# Side-chain replacements in a nanobody against an L,D-transpeptidase

How does a binder hold on to a surface made mostly of loops and rich in acidic side chains? Carboxylates are comfortable in water, so covering them is costly unless the binder offers hydrogen bonds or positive charge, and there is little nonpolar surface to bury in return. The site here belongs to an L,D-transpeptidase family protein from Halocynthiibacter, and the binder is a nanobody. All structures and binding effects below come from prediction, and none from experiment.

Target sequence: MSTRDLVVTKWGARFGGRYLPCSIGRSGFTENKQEGDGATPVTPMRILSGFYRPDRISPPPLPFEMKPIGPRDIWSDDITDPLYNHLRKLPEPEYSHEKLRRSDPLYDLVLVTDYNYPNATAGAGSAIFVHIWRKRRYPTEGCIAFERQNLLWILEHWTERSRIAIRP

Starting nanobody: QVQLVESGGGLVQAGGSLRLSCAASGSLSSYYLMGWYRQAPGKERELVAAINLVSGYTYYADSVKGRFTISRDNAKNTVYLQMNSLKPEDTAVYYCAARRPDSKGYYWGQGTQVTVSS

Predicted starting complex, target first:
Amino acid sequence: MSTRDLVVTKWGARFGGRYLPCSIGRSGFTENKQEGDGATPVTPMRILSGFYRPDRISPPPLPFEMKPIGPRDIWSDDITDPLYNHLRKLPEPEYSHEKLRRSDPLYDLVLVTDYNYPNATAGAGSAIFVHIWRKRRYPTEGCIAFERQNLLWILEHWTERSRIAIRP
Amino acid sequence: QVQLVESGGGLVQAGGSLRLSCAASGSLSSYYLMGWYRQAPGKERELVAAINLVSGYTYYADSVKGRFTISRDNAKNTVYLQMNSLKPEDTAVYYCAARRPDSKGYYWGQGTQVTVSS
Repeated sequence: MSTRDLVVTKWGARFGGRYLPCSIGRSGFTENKQEGDGATPVTPMRILSGFYRPDRISPPPLPFEMKPIGPRDIWSDDITDPLYNHLRKLPEPEYSHEKLRRSDPLYDLVLVTDYNYPNATAGAGSAIFVHIWRKRRYPTEGCIAFERQNLLWILEHWTERSRIAIRP
Repeated sequence: QVQLVESGGGLVQAGGSLRLSCAASGSLSSYYLMGWYRQAPGKERELVAAINLVSGYTYYADSVKGRFTISRDNAKNTVYLQMNSLKPEDTAVYYCAARRPDSKGYYWGQGTQVTVSS
């Protein structure tokens, strides 16, 4: 593990020699993630891509693609969906999903990890993102979340070799 | 609150059949998804089958496709798992799970033991 890695614990994260408060899943960490359990998975992860609100934030240059959030962009969390844990577009009202375009700032900047993605096992968990927290240390449903300026700082120093490391 | 009551488990010979039932409290229309998970000793809990109660779409794990069928009876507020051609590898505690439309969390039954003897 190196200073280029984001090391996440229940007390916060370390990156680039800096301690950063963070949010994790309301159920803590798990080695056996299931959809809906509210826990952050204990596994190394990569950031594969991301989304942002172009009207609200400009991401820095990154070693992975960032796409603007469209008005119909959703992420499926429906374990019966053939595209479970993937981007979809409305109208797909028959499947459960999260909207990526939200009224709150949570997904102004959102990073897609490789947890159960792109090759998704149904029910093993979906939408394990890194994003902006609701408020200081407010728990997530399994995502890792930061204060806006801290997340931007992480991304400004993110490298192609950077990884997310979970230390329960 | 939400109560899920499983029944229909037991001991069965390989090649046999069992039908599990999951009776849900209240109307089935108050849930969007129901399904069956199983956990064998020393193994992780795994999803077996699920039904989207709004669309009717179903999911089956590869290990049970063609042998198990999930179905529902809205009048009885019950979801079933018909298990045919049972194998010793199907031995596990089977749990019913359900999710409400506005919730990320799942509700769980207490489980029912299925034992398949060779």

Numbering runs sequentially along each chain, without an antibody scheme. Each trial alters the reference, meaning the best design so far, and is compared with it.

1. The binder's Y59, in CDR2, rests against the target's T80 and A122. What follows from Y to E at position 59? The design ranks far worse, and the calculation cannot place it reliably on the target. Losing the ring while bringing negative charge to an acidic surface is a likely cause.

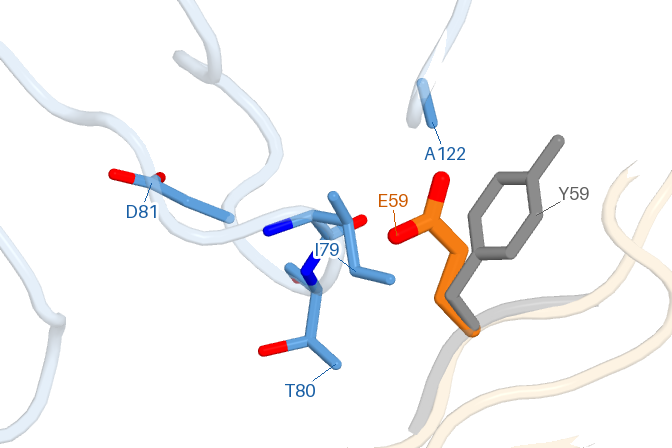
Y to E at position 59, laid onto the earlier pose, with the old side chain gray, the new one orange, and target I79, T80, D81 and A122 blue. In every panel, a dashed line is a polar contact in that particular model; only those that persist from model to model count as bonds in the text.

2. Nearby in CDR2, Y57 leans on the target's Y95. How does Y to K at position 57 fare? It is predicted to be harmless but no better, so the reference stays. The lysine still touches Y95 and forms a salt bridge with target E94, which may just repay the loss of the ring.

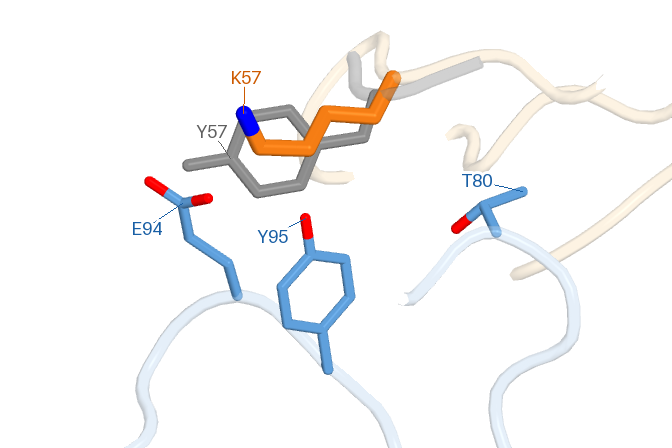
Y to K at position 57, beside target T80, E94 and Y95.

3. What if Y to K at position 57, next to target Y95, comes with G to Y at position 105, where the CDR3 glycine only grazes target R26 and G36? The pair ranks far better and becomes the reference. K57 keeps the Y95 contact, Y105 still only brushes the target, and the binder's Y32 gains a hydrogen bond to target D78. Since the lysine alone makes little difference, the tyrosine appears responsible, by itself or together with K57. Its contacts do not explain why, though replacing glycine may restrain the loop.

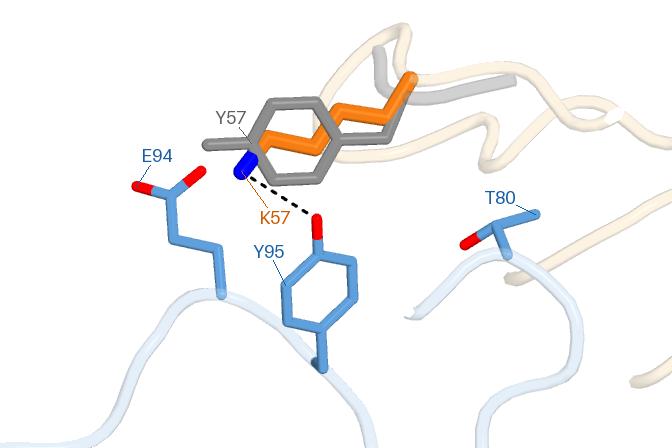
The Y to K replacement at position 57, with target T80, E94 and Y95.

4. P101, in CDR3, has no lasting contact with the target. Does P to I at position 101 matter? The calculation favors it, and it is carried forward. The isoleucine makes no stable contact either, but the binder's K104 gains a hydrogen bond to the backbone of target H97, and Y105 settles against target R26. Removing proline's constraint plausibly lets the loop position these neighbors better.

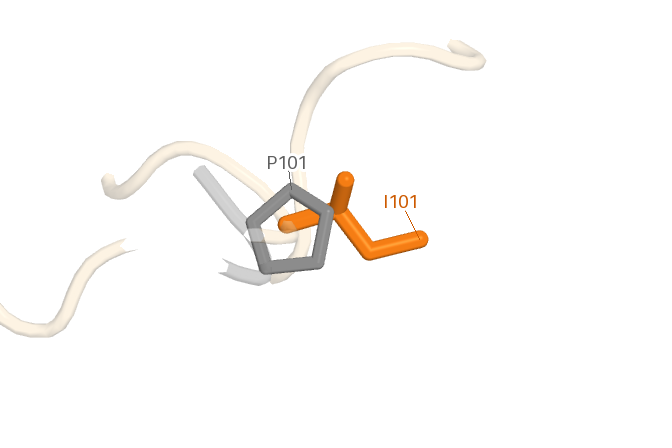
P to I at position 101, with no target residue near enough to draw.

5. In CDR1, Y32 hydrogen-bonds to target D78 and the backbone of S96, while L33 touches target I79. What do Y to R at position 32 and L to Y at position 33 do together? They rank far worse. R32 retains only packing against S96, although Y33 hydrogen-bonds to D78 and S96 and still meets I79. These reasonable-looking contacts do not account for the loss, and neither replacement can be singled out.

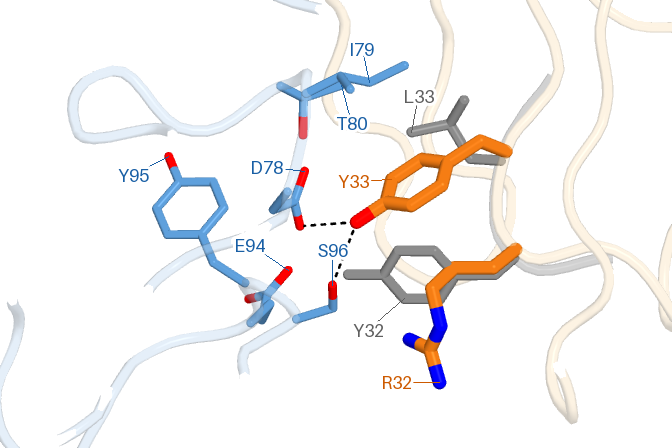
Y to R at position 32 and L to Y at position 33, near target D78, I79 and S96.

6. The binder's Y59 covers target T80 and A122, and its Y106, in CDR3, lies against target E35 and G36. What happens with Y to F at position 59 and Y to P at position 106? The pair is strongly disfavored, and no dependable binding arrangement emerges. Proline removes a ring and may distort CDR3, but the missing hydroxyl at position 59 could also contribute.

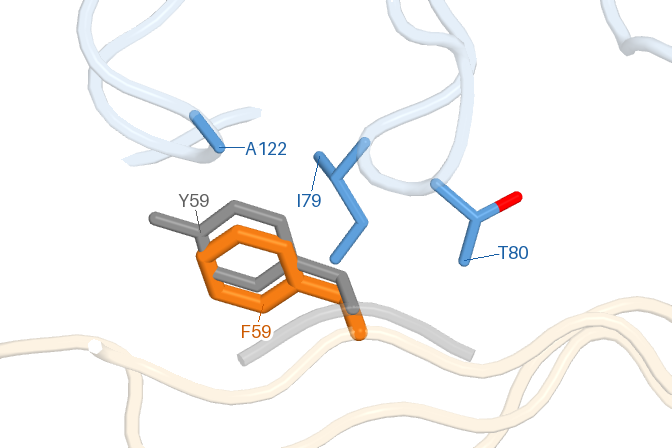
Y to F at position 59, with target I79, T80 and A122.

7. R99, in CDR3, hydrogen-bonds to target S96. Where does R to N at position 99 rank when joined by Y to F at position 106, the ring beside target E35 and G36? About level with the reference, which is retained. N99 loses steady contact, while F106 touches target E35 and I79 and makes a backbone-to-backbone hydrogen bond with G36. Gains and losses may be cancelling.

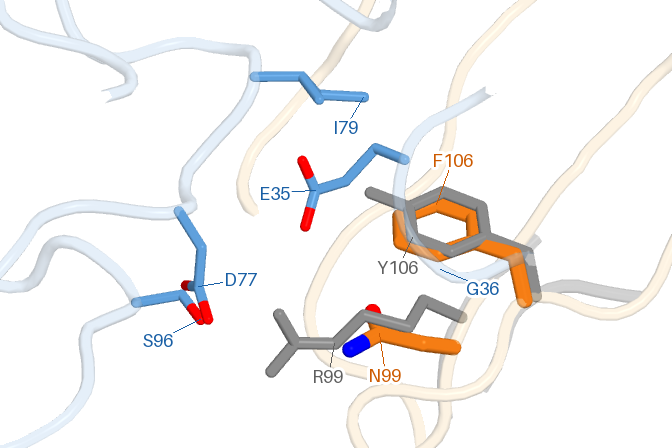
R to N at position 99 and Y to F at position 106, among target E35, G36, D77, I79 and S96.

8. With the binder's R99 bonded to target S96 and its Y105 against target R26, what comes of R to G at position 99 plus Y to W at position 105? The combination is predicted to be very harmful. The tryptophan spreads over target R26, S27, D37 and G38, but G99 has no stable partner, and the binder's Y32 loses its hydrogen bonds to D78 and S96. Glycine may loosen the loop, or the larger ring may shift the binder.

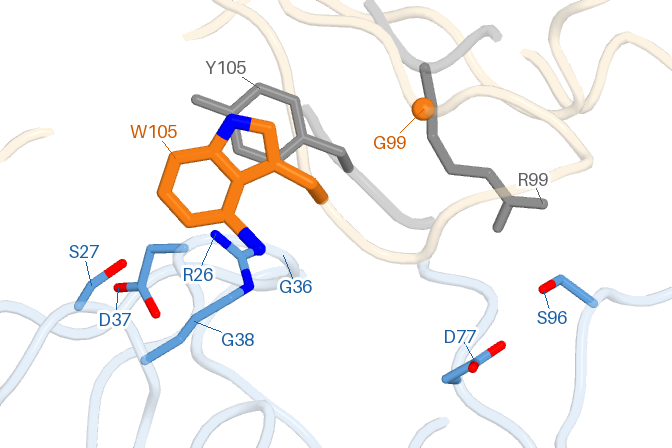
R to G at position 99 and Y to W at position 105, near target R26, S27, D37, G38 and S96.

9. The binder's L33 touches target I79. What is the effect of L to V at position 33? The ranking hardly moves, and leucine stays. Valine also reaches I79, suggesting that a smaller aliphatic group suffices. Elsewhere, the binder's R99 gains a salt bridge to target D77 as its Y32 lets go of target D78.

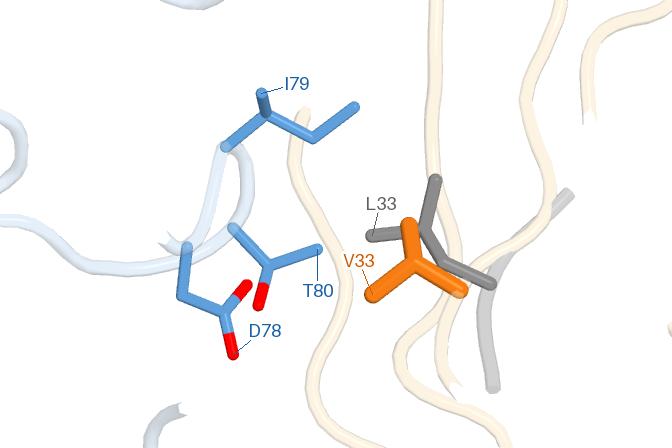
L to V at position 33, beside target D78, I79 and T80.

10. How does Y to F at position 106, against target E35 and G36, behave on its own? It ranks far worse. Phenylalanine keeps both contacts and adds target I79, so the contacts offer no clear explanation. The hydroxyl may suit these polar surroundings, but any need for it depends on context, because the same replacement is tolerated alongside N99 in trial 7.

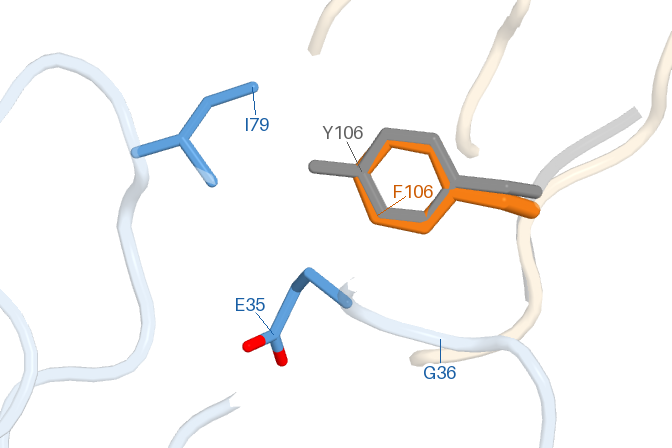
Y to F at position 106, with target E35, G36 and I79.

11. The binder's Y32 bonds to target D78 and S96, and its Y59 sits on target T80 and A122. What about Y to W at position 32 with Y to R at position 59? This design ranks worse. W32 keeps the D78 bond and touches target Y95 and S96. R59 preserves the tyrosine's contacts and adds hydrogen bonds to the target backbone at I79 and D81. Those bonds may not repay the cost of taking arginine out of water, though either replacement could be responsible.

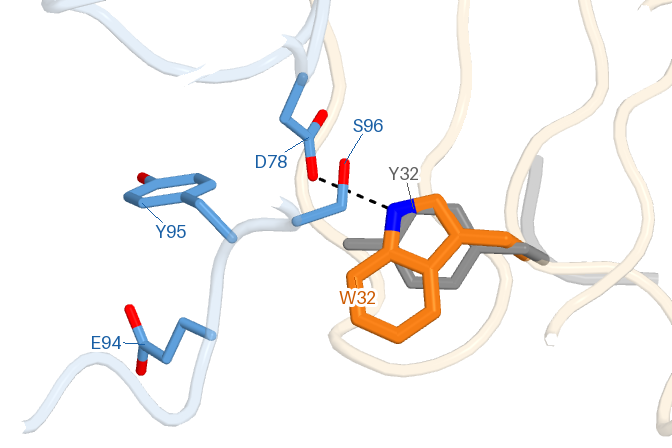
Y to W at position 32, near target D78, E94, Y95 and S96.

12. K104, in CDR3, forms a salt bridge with target D77 and bonds to the H97 backbone. How does K to R at position 104 do with Y to F at position 106, beside target E35 and G36? The calculation strongly disfavors the pair. Arginine forms salt bridges with target D77 and E98, and F106 retains its neighbors. F106 alone is already costly, so the arginine need not be harmful, but it provides no rescue.

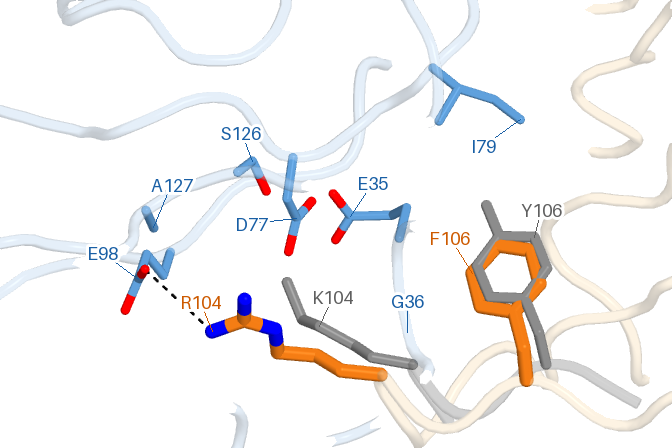
K to R at position 104 and Y to F at position 106, near target E35, G36, D77 and E98.

13. A50, in CDR2, meets target I79, while the binder's Y106 meets target E35 and G36. What results from A to H at position 50 and Y to N at position 106? The design falls far below the reference, and its placement on the target is uncertain. Histidine may crowd I79, and asparagine cannot supply a ring's broad surface, but the two effects are not separated.

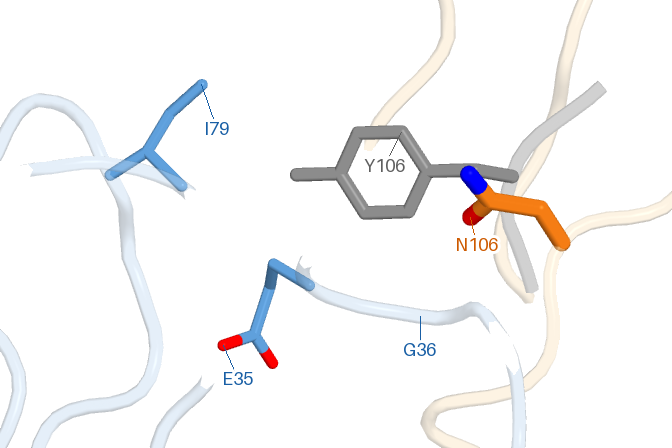
Y to N at position 106, with target E35, G36 and I79.

14. Take again the binder's Y59, on target T80 and A122, and its K104, bonded to target D77 and H97. How do Y to L at position 59 and K to F at position 104 compare? They rank far worse. L59 touches target I79 instead of the tyrosine's partners, and F104 lies against target E98 without the lysine's polar bonds. Both the altered packing and a nonpolar ring beside a carboxylate are plausible costs.

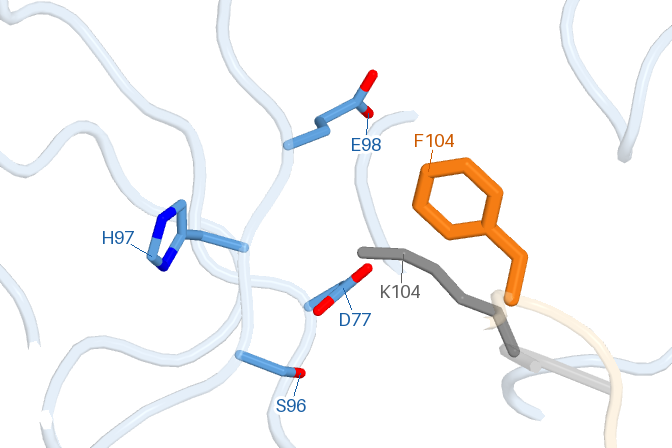
K to F at position 104, among target D77, S96, H97 and E98.

15. The binder's Y32 both touches and hydrogen-bonds to target D78 and S96. What does Y to L at position 32 bring? It is predicted to be helpful and enters the reference. Leucine only skims S96, but the binder's L33 moves from target I79 to D78, and its N52 and S55 gain hydrogen bonds to the backbone of target E94. The smaller residue may let CDR2 seat better, outweighing the lost bonds, including that from K104 to target H97.

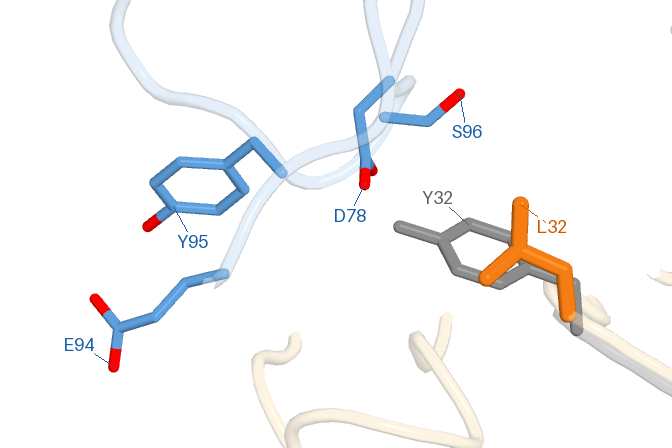
Y to L at position 32, near target D78, E94, Y95 and S96.

16. In CDR2, N52 now hydrogen-bonds to target D78 and the E94 backbone, whereas T58 scarcely reaches target T80. What follows from N to H at position 52 and T to S at position 58? A large drop in rank. H52 keeps the E94 bond but loses D78, and S58 has no lasting contact. The binder also loses the bond from S55 to target E94 and the packing of K57 against target Y95. A poor fit for the bulkier histidine is plausible, though it is not tested alone.

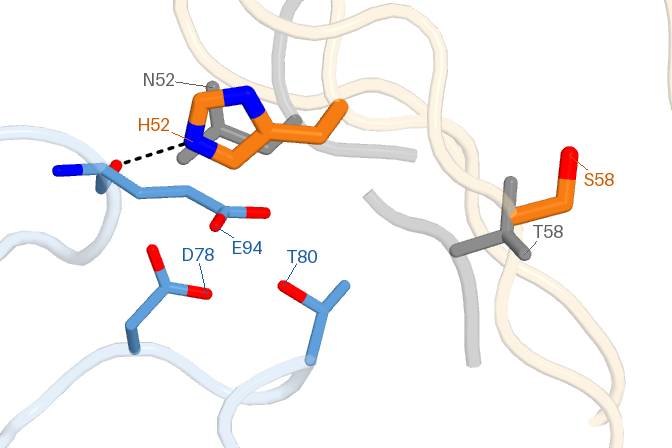
N to H at position 52 and T to S at position 58, with target D78, T80 and E94.

17. What does Y to T at position 59 do, where the ring spans target T80 and A122? It is predicted to be very harmful. Threonine touches T80 but no longer A122, and the binder's S55 loses its hold on target E94. Together with the glutamate in trial 1, this suggests that the ring's reach and flat surface matter here.

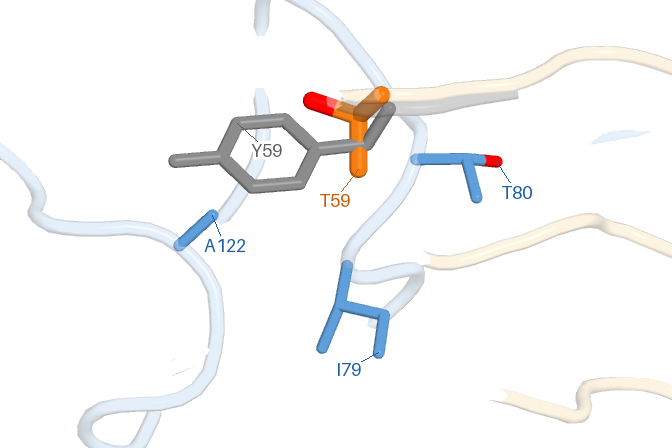
Y to T at position 59, beside target I79, T80 and A122.

The best design overall is that of trial 15, which ranks far better than the start and has a confidently predicted interface. It carries Y to L at position 32, Y to K at position 57, P to I at position 101 and G to Y at position 105.

Final nanobody: QVQLVESGGGLVQAGGSLRLSCAASGSLSSYLLMGWYRQAPGKERELVAAINLVSGKTYYADSVKGRFTISRDNAKNTVYLQMNSLKPEDTAVYYCAARRIDSKYYYWGQGTQVTVSS

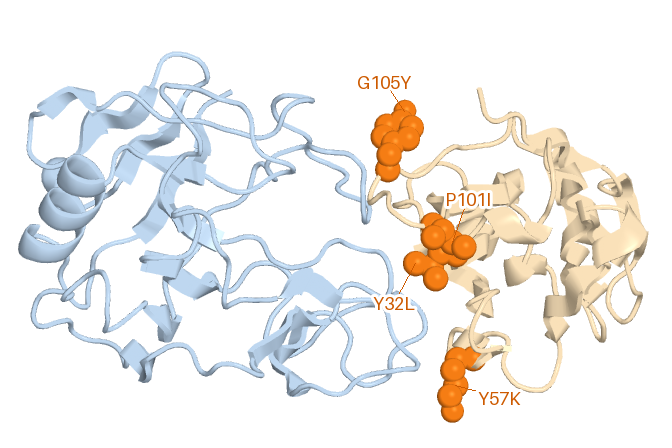
The final complex, with the target pale blue, the binder pale orange, and side chains that differ from the start as orange spheres.

What, then, does this target want? The predictions favor nonpolar packing around its I79, T80 and A122, supplied by the binder's L47, a small A50 and tyrosine at position 59. Its acidic residues receive polar partners: N52 bonds to D78, N52 and S55 hold the E94 backbone, and K57 and R99 pair with E94 and D77, although neither charge proves essential. In CDR3, tyrosines are favored at position 105, against target R26, and position 106, against E35, G36 and I79. The framework's Y37, R45 and W108 meet target Q34 but are untested.

The calculation also favors leucine at position 32 and isoleucine at position 101, which seem to act through their neighbors, and it tolerates valine at position 33. It disfavors glutamate or threonine at position 59 and phenylalanine at position 106 while R99 is present. Histidine at position 50 or 52 and replacements of K104 deserve caution, though they appear only in disfavored pairs. Extra contacts alone are a poor guide to predicted binding, since several designs gain them and still rank worse.